The starting design is a 66-residue minibinder of two helices, modelled against an SRPBCC family protein from Bacteroidota. Its second helix lies along an extensive, mostly hydrophobic surface of target strands and helices, while its first runs beside the helical region near the target's C-terminus.

Target sequence: MTTYESDIKTIRCSAEKAYSLFADLNNISKIKDKIPADKVQSLEFDTDSCSVAIDPLGKITFVVENREPFETIKFGAKESPVAFNLWIQFKEMAENDTRMKLTIKAELPMMIKAMFGSKIQDFLNSMAETIIISLNNNSL

Starting design: SEEEVIELFEERQDELMEEFIEEYIEAKESGGDEEEAEPPALAPLLAFIAFATLLALAAVYARRRQ

Predicted complex (target, then binder):
């Protein structure tokens, strides 16, 4: 089991607002028109799950496994041959001053970890940066 | 800029997906006498990267719509 953690980021909004963006997977509808059809063959989602089909790999379903309101959302892969989990964690330090951290925990064979580990780490940090720059872009 | 950060994130996702797909195809071709040459983690990992990307972009565009 391999763990990757993003840098801890500062968000200039409440933990409640930040958490709400990820707590309902129907929010994916906001970007479905922006997804290249040649990369994602199908996309289905509801409040608790999202199914992604990618050729030639098939379909995998991700689910919200746990919600701790305003603090943590845990995602996992349904019926995956290997475990993959993502946590999004928030801690409100003061009014509109919240810390965020992303964590991936995955069962990676040694070869995959050696080949892709640093790229997975870089991806996770880039994901965190993308989220915070959007949240801190004044509308909060 | 926010747009530059998003474009860089999408570029990193695209590069990672292309590399995983290439390894997946190579693994299947190596197992020429049957179909089970693929490492068990490649397909779920790629799907996971796509899912994480969708989450991040959904959050970005939810903020823009308020």

All structures and effects are computed rather than measured, each effect coming from a comparison of how predicted interfaces score. Swaps are made in the binder, always on the best design so far, the incumbent.

## Round 1: F9T/R12N/L46I/Y61W

Binder Phe9 rests on target Phe123, Ser126, Met127 and Thr130, while binder Arg12 only grazes that helix. Binder Leu46 meets target Leu57, and binder Tyr61 meets target Ile31 and Lys34. Predicted binding is greatly reduced, and no reliable complex emerges. Losing the ring at position 9 is a plausible cause, though not an isolated one.

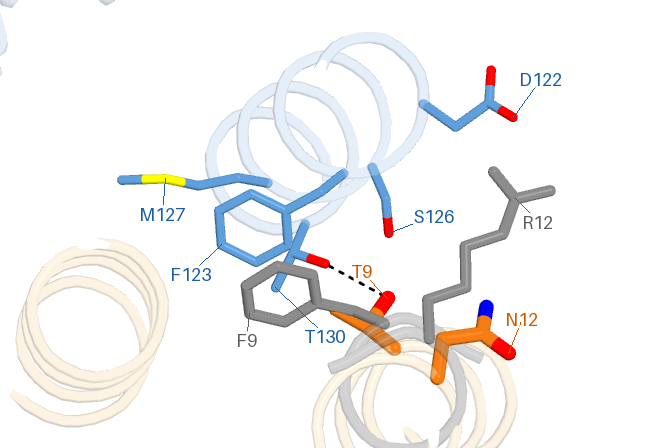
F9T and R12N beside target Asp122, Phe123, Ser126, Met127 and Thr130, with old side chains gray, new ones orange and target residues blue. Throughout, dashed lines are the polar contacts of just the one model drawn; some don't hold up in repeat predictions, and the text doesn't count them.

## Round 2: Q13M/D33G/A41I/R63H

Binder Gln13, Ala41 and Arg63 touch target Phe123, Pro109 and Leu135 respectively; Asp33, in the binder's loop, has no lasting partner. The variant is superior by the score and becomes the incumbent. Ile41 adds target Val82, Phe84 and Leu108, His63 hydrogen-bonds to the backbone of target Ser134, and Met13 keeps the old contact. Fuller nonpolar packing and the new bond may both help.

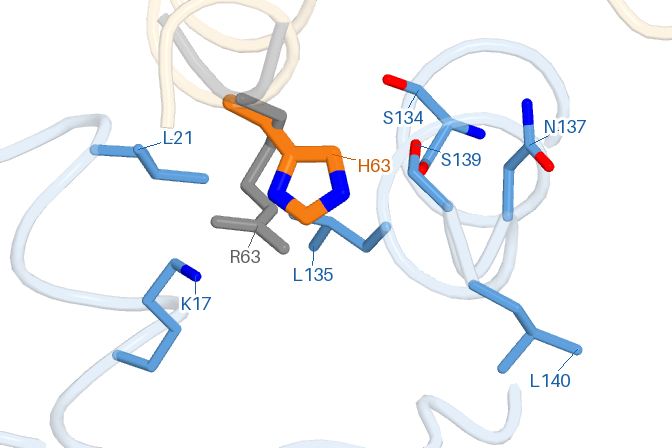
R63H near target Lys17, Leu21, Ser134 and Leu135.

## Round 3: L16K/F51P

Binder Leu16 lies against target Lys119, Ile120 and Phe123, and binder Phe51 sits among target Leu25, Cys50, Phe62 and Phe75. Predicted affinity falls sharply, and the binder cannot be placed with confidence. Lysine brings charge to a nonpolar contact, and proline removes an aromatic ring and a helical hydrogen bond; either could be responsible.

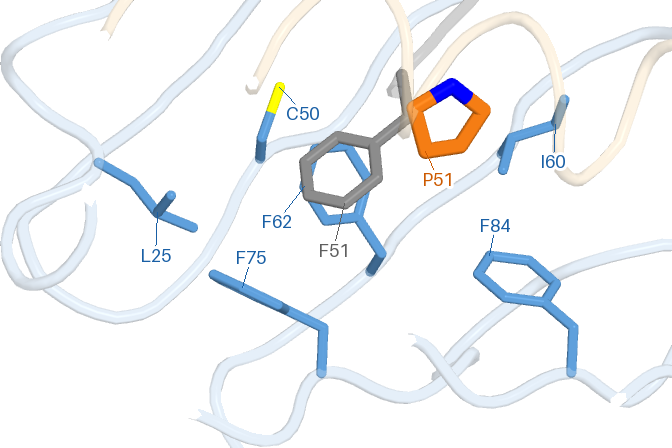
F51P among target Leu25, Cys50, Phe62 and Phe75.

## Round 4: E19R/A58V

Binder Glu19 touches target Phe116 and forms a salt bridge with target Lys119, while binder Ala58 fits against target Asn27, Ile28 and Ile31. The pair is expected to reduce affinity severely. The binder's position becomes uncertain, perhaps because arginine repels the lysine or branched valine crowds a tight site.

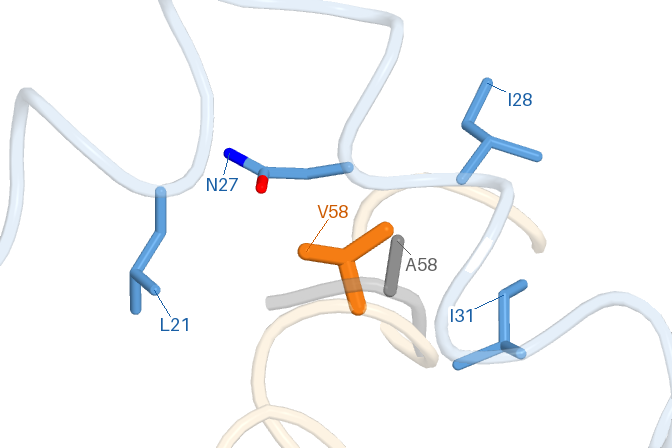
A58V beside target Leu21, Asn27, Ile28 and Ile31.

## Round 5: R12K/F48D

In the incumbent, Arg12 contacts target Asp122 and Phe123, and Phe48 covers the target's strand residues Phe62, Phe84, Leu86 and Ile104. Predicted binding is essentially unchanged, so the incumbent stays. Lys12 touches target Asp122 and Ser126, while Asp48 retains only the two target phenylalanines. A carboxylate among nonpolar groups is usually costly, and the contacts do not explain this tolerance.

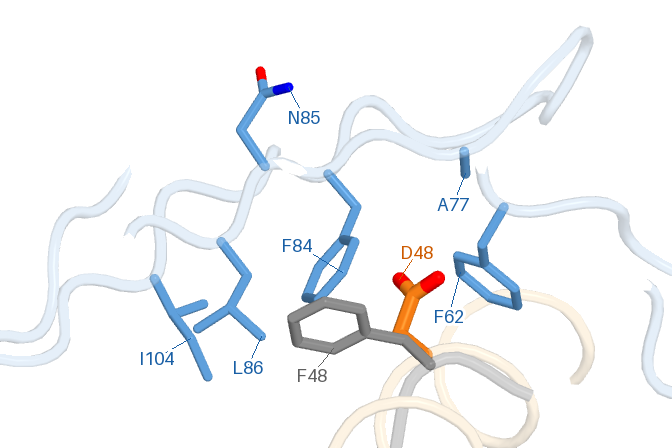
F48D against target Phe62, Phe84, Leu86 and Ile104.

## Round 6: F51L/A59F

Binder Phe51 occupies its partly aromatic pocket, and binder Ala59 abuts target Leu21 and Phe22. By the score, the variant is far inferior. No dependable arrangement is found: leucine may underfill the pocket, or phenylalanine may be too large for the alanine's site.

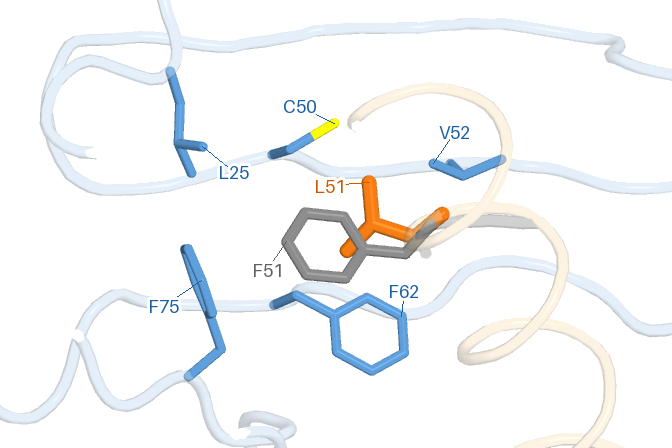
F51L among target Leu25, Cys50, Val52, Phe62 and Phe75.

## Round 7: E23L/L45F

Binder Glu23 lies on target Met115 and Phe116, and binder Leu45 on target Phe84 and Leu108. Predicted affinity rises, and both swaps are carried forward. Leu23 adds target Met111, Phe45 adds target Pro109 and Ile112, and binder Glu36 gains a hydrogen bond to the backbone of target Met110. This nonpolar region probably rewards extra hydrophobic surface, although neither swap can be credited alone.

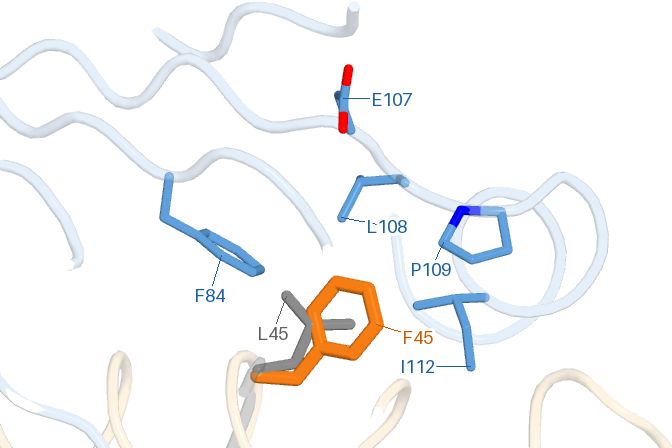
L45F beside target Phe84, Leu108, Pro109 and Ile112.

## Round 8: P39N/L55N

Pro39, in the binder's loop, touches target Leu57; Leu55, in its second helix, touches target Phe22 and Phe75. Predicted binding is much reduced. Asn39 merely brushes target Pro109, and Asn55 only skims its hydrophobic neighbours. An amide probably suits that site poorly, and losing proline may loosen the loop.

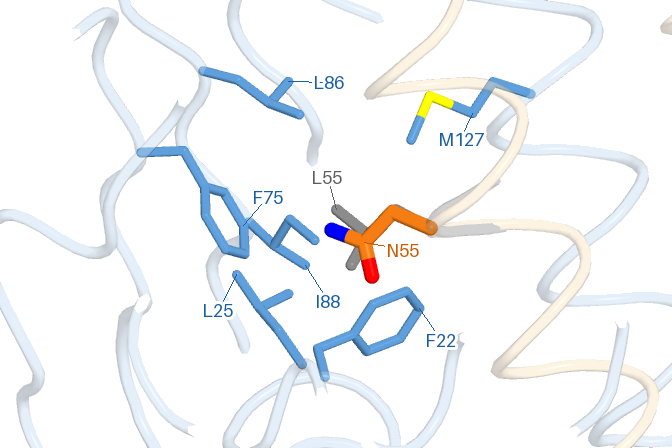
L55N near target Phe22, Leu25, Phe75 and Ile88.

## Round 9: F9S/V60A

Binder Phe9 spans the target helix from Phe123 to Thr130, and binder Val60 rests on target Ser134. The result is a steep fall in predicted affinity, with no trustworthy placement. Both swaps remove packing surface, and the parallel with round 1 suggests, without proving, that position 9 needs bulk.

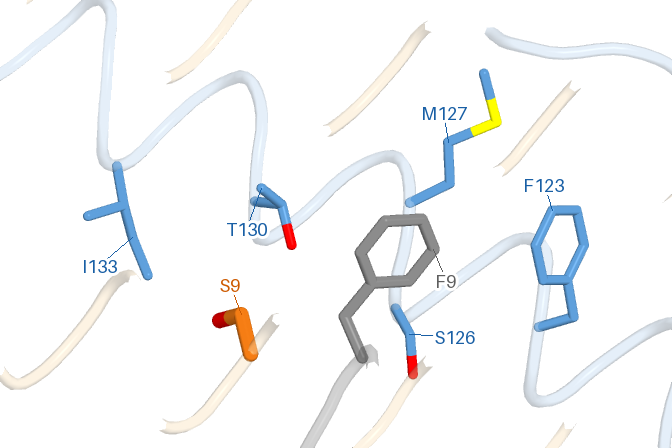
F9S against target Phe123, Ser126, Met127 and Thr130.

## Round 10: F9Y/A56T

Binder Phe9 and Ala56 share target Met127, and the alanine also touches target Ile131. This variant is inferior by the score. Tyr9 keeps the ring's packing partners, whereas Thr56 exchanges both of the alanine's for target Thr130. A polar, branched residue may fit badly there, though the tyrosine hydroxyl could also carry a cost.

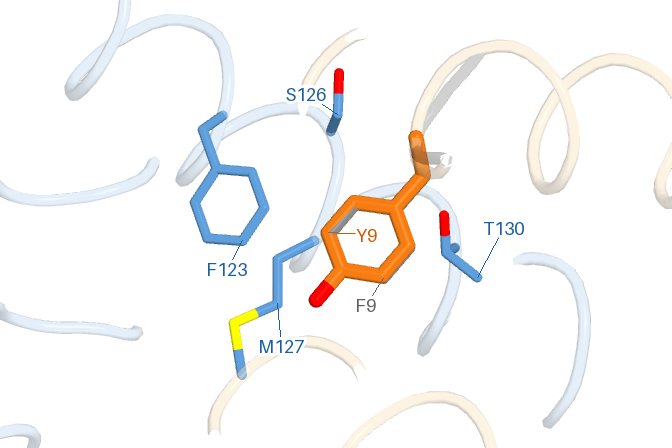
F9Y against target Phe123, Ser126, Met127 and Thr130.

## Round 11: E36D/P40E/A43I/F48T

Binder Glu36 hydrogen-bonds to the backbone of target Met110 and Met111, and binder Pro40 grazes target Pro81. Binder Ala43 touches target Leu57, and binder Phe48 covers the strands. Together the swaps are expected to reduce affinity greatly. Asp36 loses the hydrogen bonds, Glu40 stays marginal, Ile43 adds target Ile60, and Thr48 loses target Leu86 and Ile104. Since that last loss is tolerated in round 5, the other swaps may matter more.

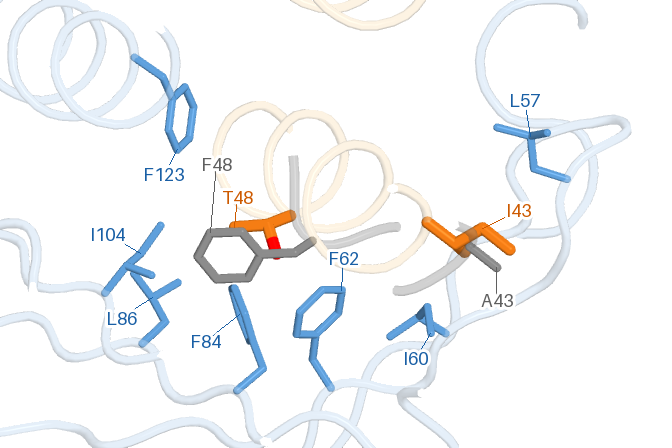
F48T and A43I near target Leu57, Ile60, Phe62 and Phe84.

## Round 12: E10L/F20L

In the binder's first helix, Glu10 has no persistent target contact and Phe20 touches target Ile112 and Phe116. Predicted binding is improved, making this the incumbent. Leu10 also lacks a partner, and Leu20 keeps only target Phe116. Elsewhere, binder Met17, Pro40 and Ile41 gain contacts as binder Glu36 sheds some. The local contacts do not explain the gain; the binder may settle differently.

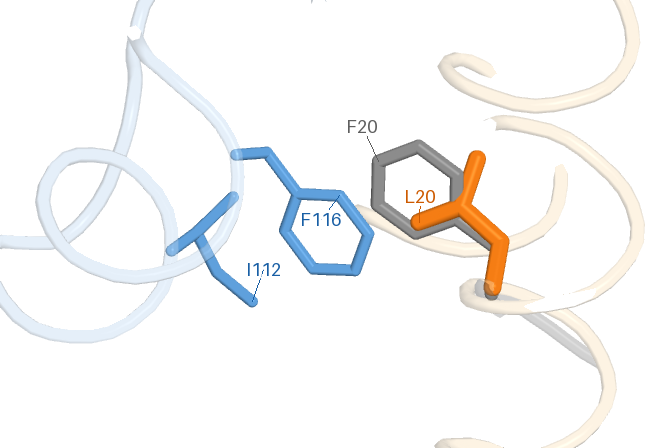
F20L beside target Ile112 and Phe116.

## Round 13: F51P/T53K

Binder Phe51 fills its pocket, while binder Thr53 scarcely reaches target Phe123. Predicted affinity falls far below the incumbent's, and the complex is no longer well defined. Proline within the helix is again a suspect, although lysine near a nonpolar surface could contribute.

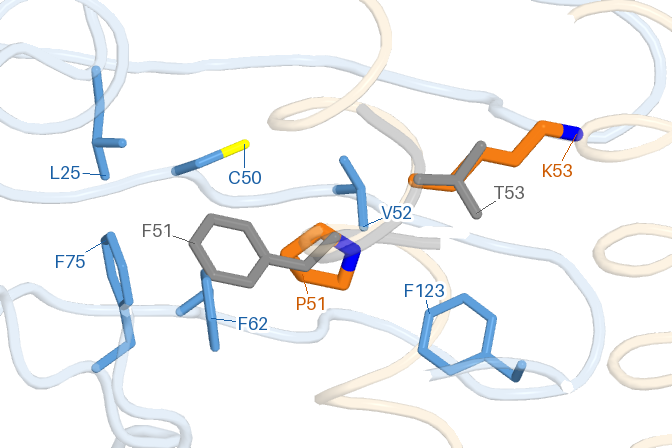
F51P and T53K near target Leu25, Phe62, Phe75 and Phe123.

## Round 14: L42V/F51P

Binder Leu42 lightly touches target Leu57, and binder Phe51 holds its usual pocket. The variant is greatly inferior by the score. Val42 meets target Pro109, while Pro51 touches target Val52 and Phe62 but loses Leu25, Cys50 and Phe75. Every variant containing F51P fares poorly, which points to an emptied pocket or a distorted helix.

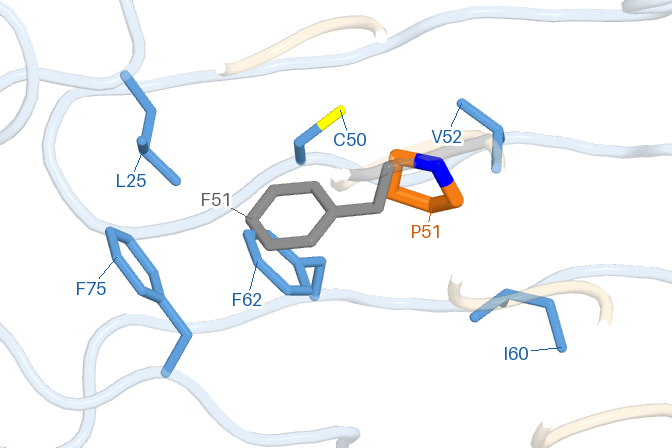
F51P among target Leu25, Cys50, Val52, Phe62 and Phe75.

## Round 15: F9Y/I41A/T53S/H63V

Binder Phe9 lies on the target helix that binder Thr53 grazes, and binder Ile41 contacts target Val82, Phe84, Leu108, Pro109 and Ile112. Binder His63 hydrogen-bonds to target Lys17 and the backbone of target Ser134. Predicted binding is reduced. Tyr9 and Ser53 preserve the old contacts, but Ala41 keeps only target Pro109, and Val63 packs without hydrogen bonds. These losses plausibly account for the decline.

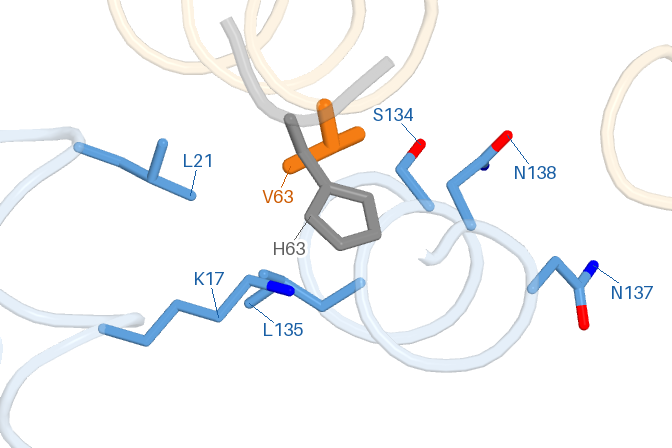
H63V near target Lys17, Leu21, Ser134 and Leu135.

## Round 16: L57R/R64A

Binder Leu57 rests on target Ile31, and binder Arg64 has no stable partner. Predicted affinity falls steeply. Arg57 still touches target Ile31 and Ala64 brushes target Asn138, while binder Glu2 loses target Ile133 and Asn137. The new positive charge may be unwelcome beside the isoleucine and nearby target Lys34.

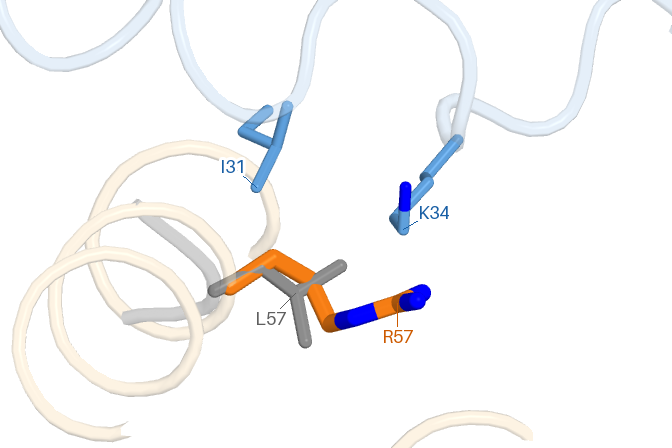
L57R beside target Ile31 and Lys34.

## The final design and what the target favors

The best design comes from round 12. It carries E10L/Q13M/F20L/E23L/D33G/A41I/L45F/R63H and is far superior to the start by the score, with a confidently predicted interface.

Final design: SEEEVIELFLERMDELMEELIELYIEAKESGGGEEEAEPPILAPFLAFIAFATLLALAAVYAHRRQ

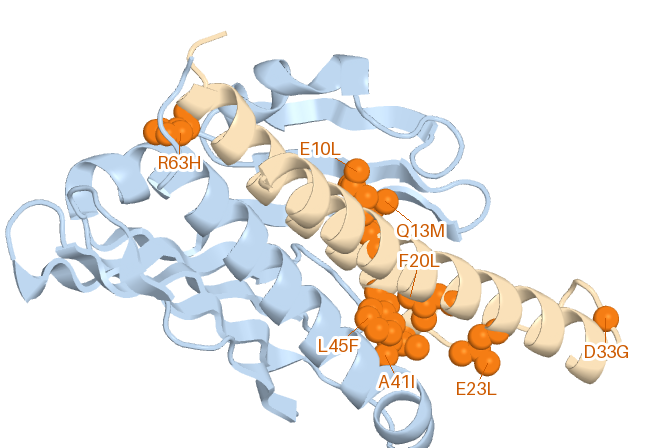
The final complex, with the target pale blue, the binder pale orange and side chains that differ from the start as orange spheres.

The predictions favor an unbroken, hydrophobic second helix, with binder Ile41 and Phe45 near target Phe84 and Ile112, binder Phe51 and Leu55 around target Phe75, and a hydrogen-bonding histidine at position 63. On the binder's first helix they favor phenylalanine at 9, leucines at 16, 20 and 23, and an acid at 19 facing target Lys119. Binder position 48, though well packed, tolerates aspartate.

They disfavor proline at binder position 51, small polar residues at 9 and 55, positive charge at 16, 19 and 57, and enlarging the alanines at 56, 58 and 59. Because every round combines swaps, each of these preferences remains an inference.